# Shaping a nanobody against UPF0145 protein IG193_00150

A phenylalanine stood out from one strand of the target, UPF0145 protein IG193_00150, and the starting nanobody surrounded it with nonpolar side chains. The site around it spanned neighboring strands, bordered by polar residues on helices. All structures and outcomes here were computed rather than measured, and they may be mistaken.

Target sequence: MIVTTTPSVPGYRVKRVIGVVTGMSIRTRGLLGRVAAGLEALVGGASSAYLSELKKAREEALNDLISSARALGANAVVGLDFETSEVLEGFIVVTATGTAVEVEPEQ

Starting nanobody (VHH): QLQLVESGGGLVQAGGSLRLSCTASGSAAMMGWFRQGPGKEREFVAVIHSGSGTTYYVDSVKGRFTISRDNAKNTLYLQMNSLKSEDTAVYYCAAFVYRGYRYEVYWGKGTRVTVSS

Modelled complex:
Amino acid sequence: MIVTTTPSVPGYRVKRVIGVVTGMSIRTRGLLGRVAAGLEALVGGASSAYLSELKKAREEALNDLISSARALGANAVVGLDFETSEVLEGFIVVTATGTAVEVEPEQ
Amino acid sequence: QLQLVESGGGLVQAGGSLRLSCTASGSAAMMGWFRQGPGKEREFVAVIHSGSGTTYYVDSVKGRFTISRDNAKNTLYLQMNSLKSEDTAVYYCAAFVYRGYRYEVYWGKGTRVTVSS
Repeated sequence: MIVTTTPSVPGYRVKRVIGVVTGMSIRTRGLLGRVAAGLEALVGGASSAYLSELKKAREEALNDLISSARALGANAVVGLDFETSEVLEGFIVVTATGTAVEVEPEQ
Repeated sequence: QLQLVESGGGLVQAGGSLRLSCTASGSAAMMGWFRQGPGKEREFVAVIHSGSGTTYYVDSVKGRFTISRDNAKNTLYLQMNSLKSEDTAVYYCAAFVYRGYRYEVYWGKGTRVTVSS
């Protein structure tokens, strides 16, 4: 499946727009704090571990989105966007959103 | 509007058990339990992702509380064992539901749990 942040896929044309697709994952501050502490070096290593966990959260949200797009018969997702929000103190939600489309090669 | 109805709260002695239930009027991407103790802010207790079944717990309840969901009945459960006075709170069911490009959080009215010594 082609996934892009752009509104189109170079070399392809949109045959039909299927609809909005979304994905969601979560991280808690307790989990993120334990990961940071496990790397002893809060000065440098903790920052890297934090970023790694947030990257994993984005991957999970993206995979959730892709599963939804496939279920609707899409072969591409355009306009991919990620959002991170804190619903309550210590509870973080990561979302992915995009437009599921069917694309075909140009000429 | 998604409706959430909690049940199963009550008065229980320390060391006892309760099972909370929450029935949802529709599907949600994720559901969970949050609680608000006397004089405290609402805090996270446990959540479950509807698709993957992945669960998360606040550290203070790990090993004592178990979250589960019956997707066919749109019902969320929280089995609370080895209850402590610190668990006294109003427990709220929450559901995370997509509406277009954004999600919304729906809250129940809460069910009171009182743990006496």

Numbering is sequential along each chain and follows no antibody scheme. Each round made one mutation in the best design so far.

## The strand face and the helix beside it

The first round tried Y103Q. The binder's Tyr103 lay against the target's Met24, Val87, Val93 and Thr95 and hydrogen-bonded to Ser85. The variant's predicted affinity came out behind that of the starting design, which was kept. No reliable pose emerged for it, but a polar glutamine was probably a poor match for this largely nonpolar patch.

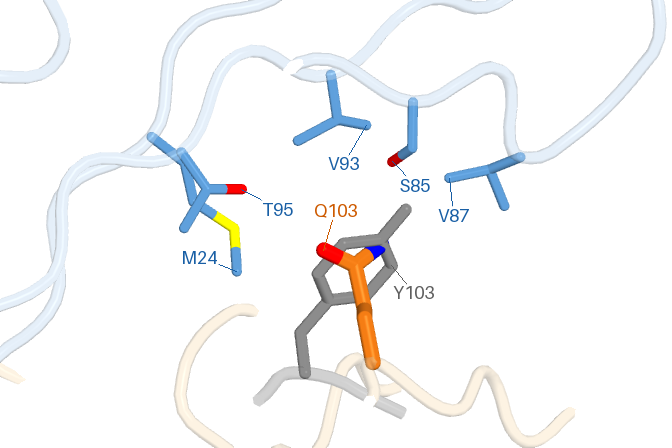
Y103Q, with the old side chain in gray, the new one in orange, and target residues Met24, Ser85, Val87, Val93 and Thr95 in blue. Dashes in these pictures mark polar contacts in a single prediction; the description keeps to bonds found in a majority of the models.

H49V replaced a histidine that only grazed the target's Met24 and Asp64. The computed change in binding was a large increase, and the mutation was carried forward. Val49 settled against Met24. Elsewhere, the binder's Ala29 reached the same methionine, its Met30 met target Val93, and its Ser52 gained a hydrogen bond to Asp64. Packing was lost between binder Arg42 and target Leu88, binder Tyr98 and target Met24, and binder Tyr101 and target Val20. A compact, nonpolar valine likely suited the methionine better and let its neighbors reseat.

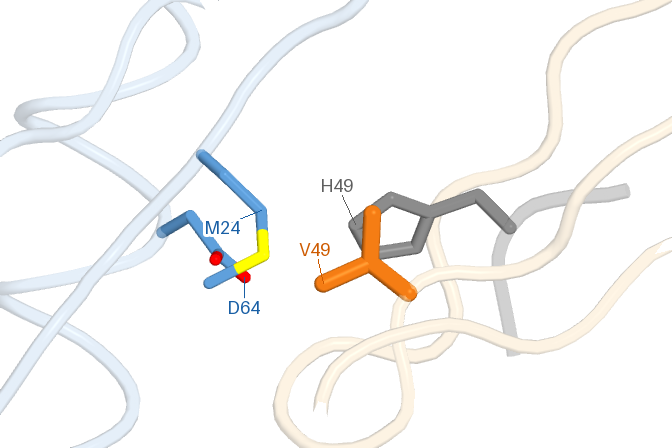
H49V beside the target's Met24 and Asp64.

Y98A removed a ring that rested on the target's Thr22, Thr95 and Thr97. Modelled affinity worsened sharply, so the tyrosine stayed. Ala98 made no lasting contact with the target, presumably because a methyl group could not span the threonine surface that the ring had covered.

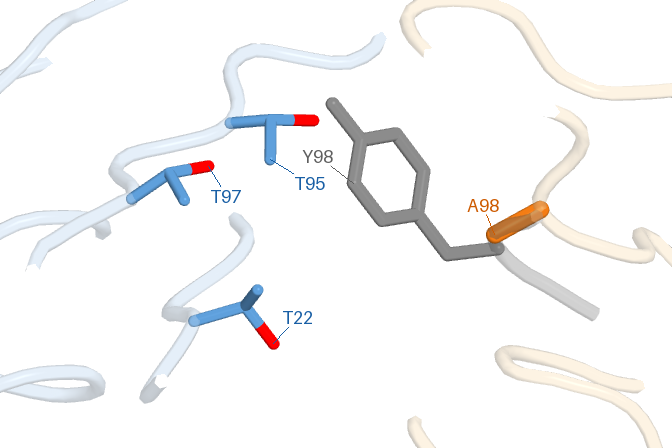
Y98A with the target's Thr22, Thr95 and Thr97.

S52N altered a serine that touched the target's helical Asp64 and hydrogen-bonded to it, with both side-chain and backbone bonding. When it came to this mutation, predicted binding got worse, and serine was retained. Asn52 still touched Asp64 and formed a hydrogen bond with it, but the backbone bond was gone, which may account for the decline.

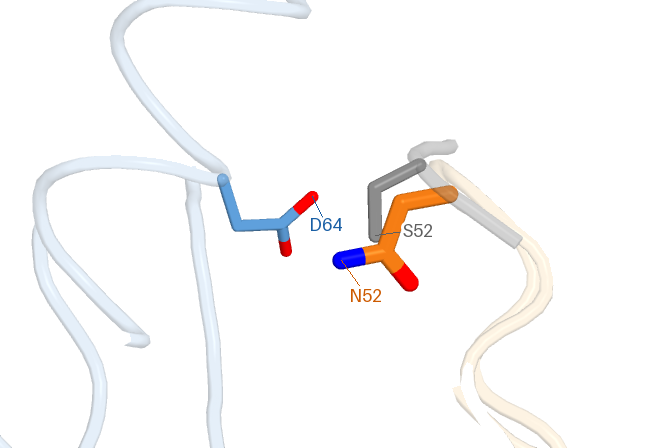
S52N next to the target's Asp64.

## Around the target's Ile26 and Phe91

Y56M exchanged a tyrosine that lay on the target's Ser25 and Ile26 and hydrogen-bonded to Glu60. According to the prediction, it made the binder far worse at holding the target, and it was dropped. Met56 touched Ile26 and Arg27 but offered Glu60 no hydrogen bond, a likely cost. The binder's Tyr98 also left target Thr97. Binder Glu41 no longer sat near the like charge of target Glu89, but any relief was evidently too small to compensate.

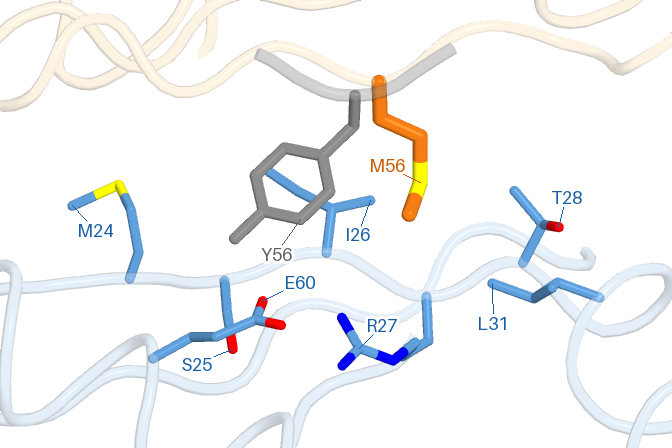
Y56M among target residues including Ser25, Ile26, Arg27 and Glu60.

F96P replaced a phenylalanine nestled against the target's Val87, Leu88 and Phe91. Set against the best design so far, the variant came out far behind in expected affinity and was set aside. It could not be placed on the target with confidence. Proline removes the aromatic ring and constrains the backbone, and either effect could have been responsible.

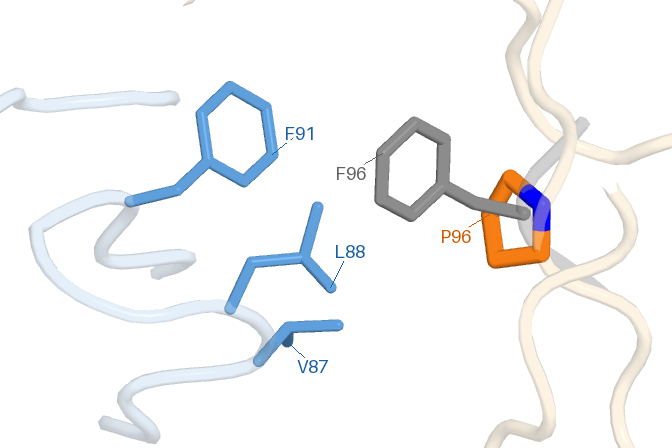
F96P laid onto the earlier design's pose, with the target's Val87, Leu88 and Phe91.

## From the Asp64 helix across the strands

S52R returned to the serine bonded to the target's Asp64. The computed binding showed essentially no change, so Ser52 remained. Arg52 lost the side-chain hydrogen bond but kept the backbone one, and it stretched along the target's Asn63, Asp64 and Ser67, while binder Tyr98 slipped off target Thr97. Together with S52N, this suggested that the backbone bond mattered more than the side-chain bond, although arginine's added packing may also have offset its losses.

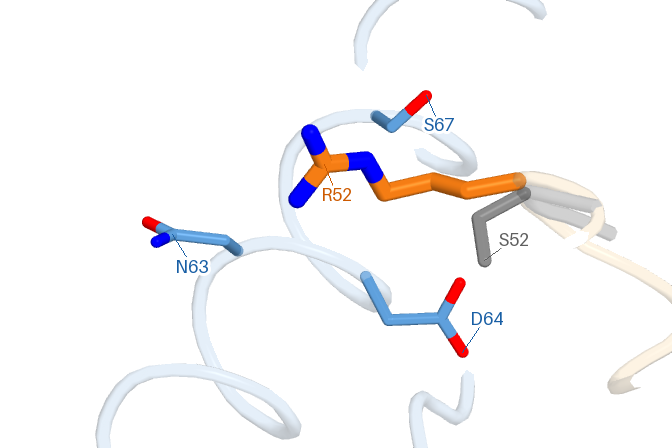
S52R with the target's Asn63, Asp64 and Ser67.

Y103V shortened a tyrosine that by then touched the target's Met24, Val87 and Val93 and hydrogen-bonded to Thr95. Predicted affinity improved, and the mutation joined H49V. Val103 kept only the contacts with Met24 and Val87. Meanwhile the binder's Met30 moved from target Val93 to Phe91, its Phe44 gained target Ile26, and its Val49 reached target Asp64. Given the earlier glutamine result, this position seemed to need nonpolar character more than bulk, and the smaller side chain may have allowed closer packing elsewhere.

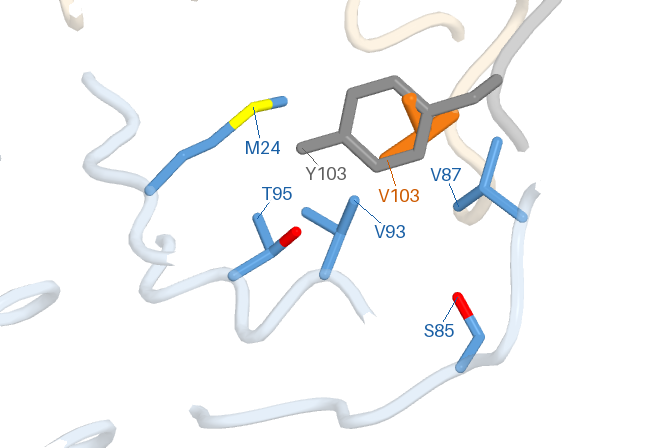
Y103V with the target's Met24, Ser85, Val87, Val93 and Thr95.

Y56L put leucine in place of the tyrosine that bridged the target's Ser25, Ile26 and Glu60. In this case modelled binding got much worse, and the mutation was discarded. The variant had no dependable pose to inspect, though leucine's lack of both a flat ring and a hydroxyl was a plausible cause.

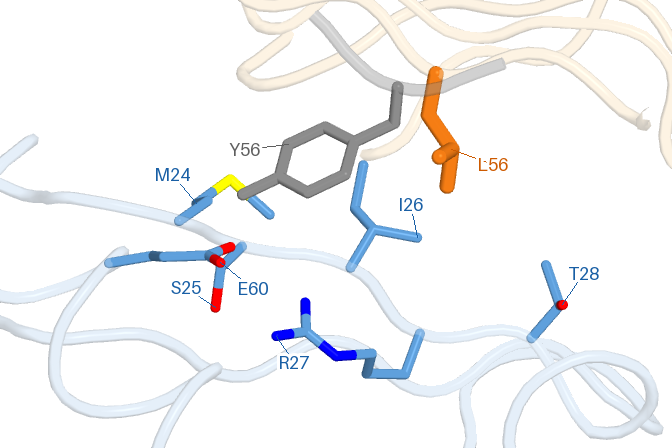
Y56L with nearby target residues, including Ser25, Ile26 and Glu60.

A29N enlarged an alanine that touched the target's Met24. The prediction made this binder better at holding the target, so A29N was carried forward with H49V and Y103V. Asn29 kept Met24 and also reached target Thr22. The longer, polar side chain probably helped by covering more surface beside the threonine.

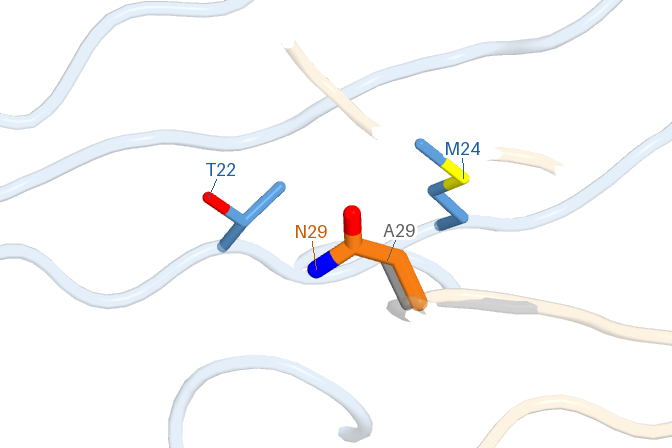
A29N beside the target's Thr22 and Met24.

## The helix surface and the Val87–Leu88 patch

G51K added a long, positively charged side chain to a glycine that made a backbone hydrogen bond with the target's Asp64. Its predicted affinity fell far behind that of the best design so far, and glycine stayed. No trustworthy pose was obtained. Lysine might seem a natural partner for aspartate, but the binder's loop may have needed glycine's small size or backbone freedom.

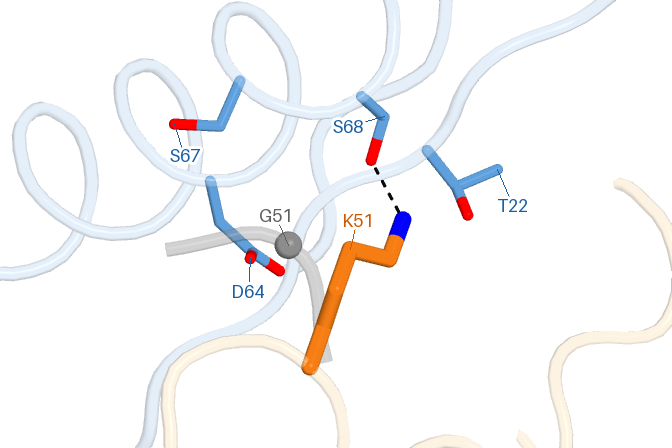
G51K with the target's Thr22, Asp64, Ser67 and Ser68.

G51Q placed a neutral side chain on the same Asp64-bonded glycine. The computed change was a large decrease in binding, and the mutation was not kept. Gln51 leaned on the target's Ser68, and the backbone bond to Asp64 disappeared. Charge alone was therefore unlikely to explain the lysine result.

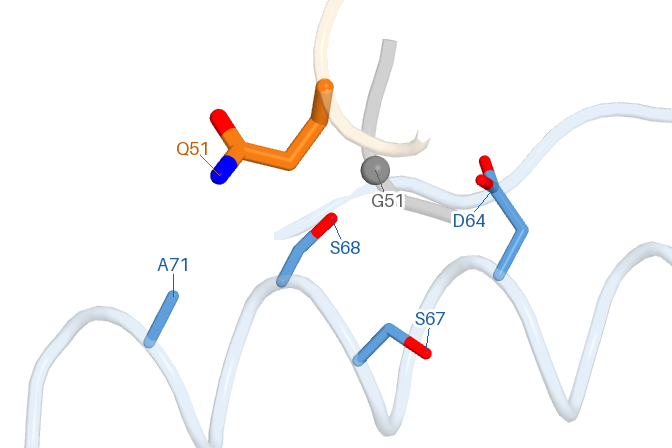
G51Q with the target's Asp64, Ser67, Ser68 and Ala71.

V105Y enlarged a valine that only brushed the target's Val87 and Leu88. Expected affinity worsened, so valine remained. Tyr105 did pack against both residues, which left the decline unexplained by the contacts. Fuller contact was no guarantee of a better prediction.

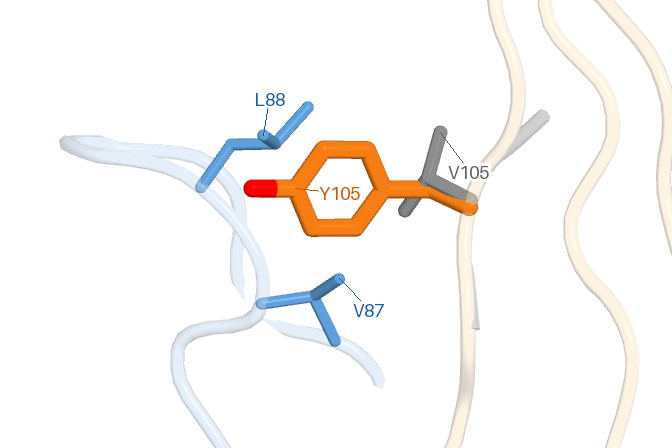
V105Y next to the target's Val87 and Leu88.

## Between the Met24 strand and the acidic helix

V49Y introduced a large ring where valine touched the target's Met24 and Asp64. Here predicted binding got much worse, and Val49 was retained. Tyr49 lay against the target's Ser25 and Glu60 and hydrogen-bonded to Glu60 and the Ile26 backbone, while binder Phe96 gained contact with Ile26. However, the binder's Tyr56 lost its packing on Ser25 and Ile26, and its Met30 lost target Phe91. The new ring appeared to abandon Met24 and compete for Tyr56's place.

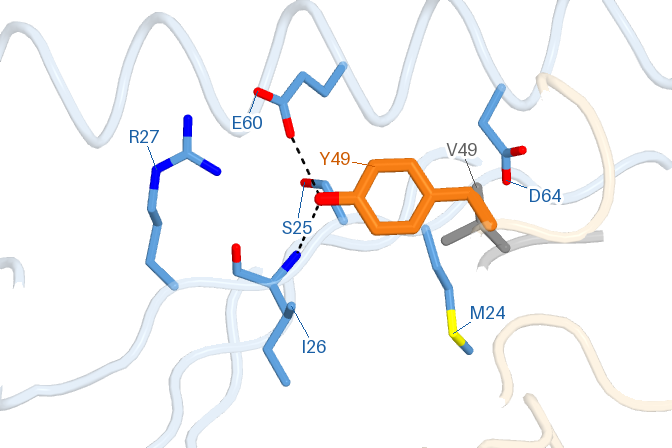
V49Y among target residues including Met24, Ser25, Ile26, Glu60 and Asp64.

Y56F removed only the hydroxyl from the tyrosine that rested on the target's Ser25 and Ile26 and bonded to Glu60. According to the prediction, the binder became far worse at holding the target, so tyrosine stayed. Phe56 touched all of those residues, and binder Asn29 even gained a hydrogen bond to target Thr22, but the bond to Glu60 was lost. This was the clearest sign that the hydroxyl itself mattered.

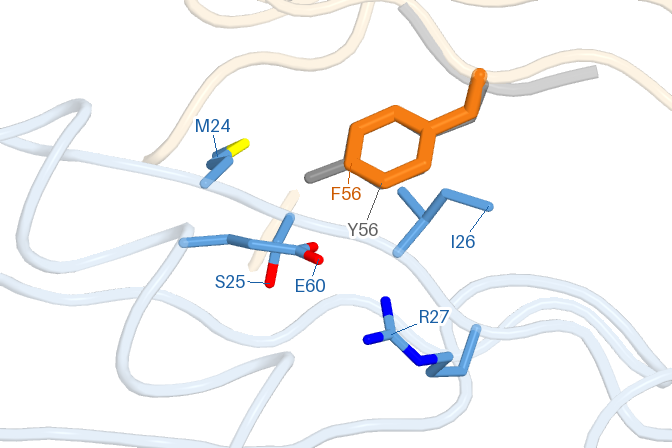
Y56F with the target's Met24, Ser25, Ile26, Arg27 and Glu60.

G51H put an imidazole ring on the glycine with the backbone bond to the target's Asp64. The variant's modelled affinity trailed far behind that of the best design so far, and it was dropped. His51 touched the target's Ser67 and Ser68 and hydrogen-bonded to the Ser68 backbone. As with glutamine, contacts farther along the helix apparently could not replace the close approach to Asp64.

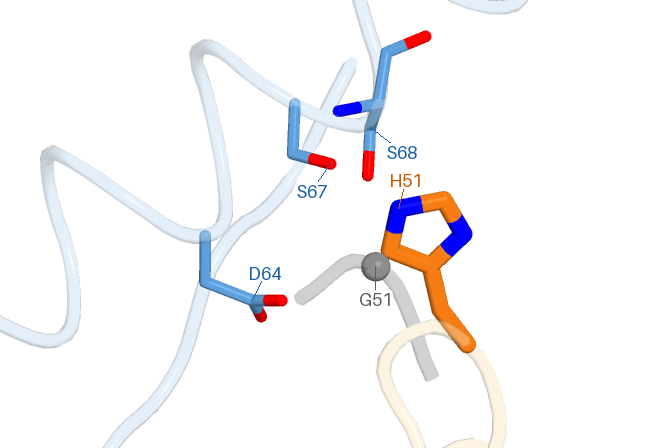
G51H with the target's Asp64, Ser67 and Ser68.

Y56W offered a larger ring in place of the tyrosine spanning the target's Ser25, Ile26 and Glu60. Computed binding decreased greatly, and Tyr56 was kept. The variant's pose was uncertain. Tryptophan can donate a hydrogen bond, but its shape probably kept it from presenting that donor to Glu60 as tyrosine did.

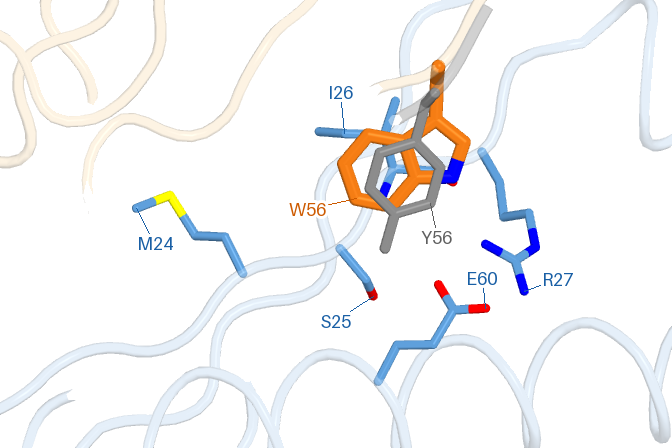
Y56W with the target's Met24, Ser25, Ile26, Arg27 and Glu60.

## Beside the target's Glu83

Y101R brought a positive charge to a position where tyrosine only skimmed the target's Glu83. Predicted affinity was roughly maintained, and the mutation was not adopted. Arg101 hardly engaged Glu83 either, and binder Ser52 lost a hydrogen bond to target Asp64. The position was probably too loosely involved for the opposite charges to pay off.

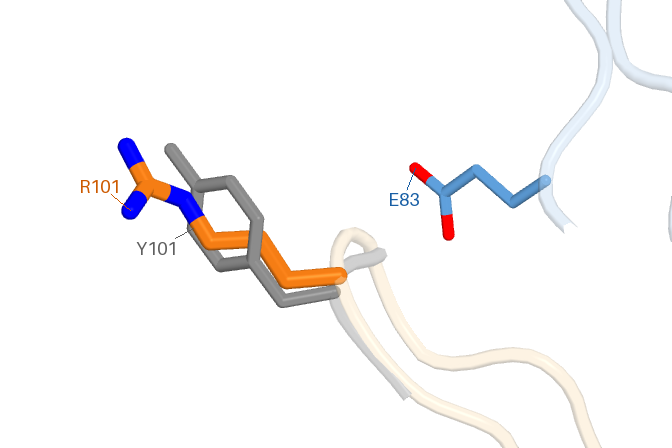
Y101R near the target's Glu83.

## The whole interface

The best design overall combined A29N, H49V and Y103V. It was predicted to bind far better than the starting nanobody, and its interface was modelled with confidence.

Final nanobody: QLQLVESGGGLVQAGGSLRLSCTASGSANMMGWFRQGPGKEREFVAVIVSGSGTTYYVDSVKGRFTISRDNAKNTLYLQMNSLKSEDTAVYYCAAFVYRGYRVEVYWGKGTRVTVSS

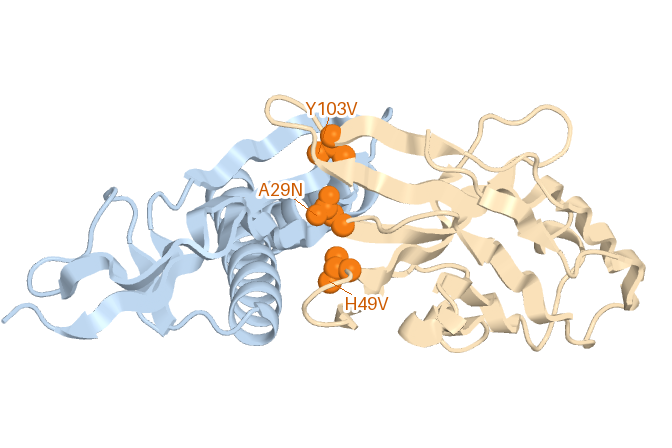
The final complex, with the target in pale blue, the binder in pale orange and the side chains that differ from the start as orange spheres.

The predictions favored a binder that covered the target's Met24, Ile26, Val87, Leu88 and Phe91 with nonpolar side chains. The binder's Phe96 appeared important there, alongside Met30, Phe34, Phe44, Val47 and Trp107, which made contacts but were never varied. Compact valines were preferred at binder positions 49 and 103, next to target Met24. The target's threonines were better served by a broad tyrosine at binder position 98 and an asparagine at 29 than by alanine at either.

Along the acidic helix, the predictions favored precise hydrogen bonding: binder Tyr56 with its hydroxyl on target Glu60, glycine at 51, and a residue at 52 that preserved the backbone bond to target Asp64, as serine and arginine did. Added positive charge at binder positions 52 or 101 brought no predicted gain. The changes they disfavored were every tested replacement of Gly51 or Tyr56, a bulky ring at 49 or 105, asparagine at 52, proline at 96, alanine at 98 and a polar glutamine at 103.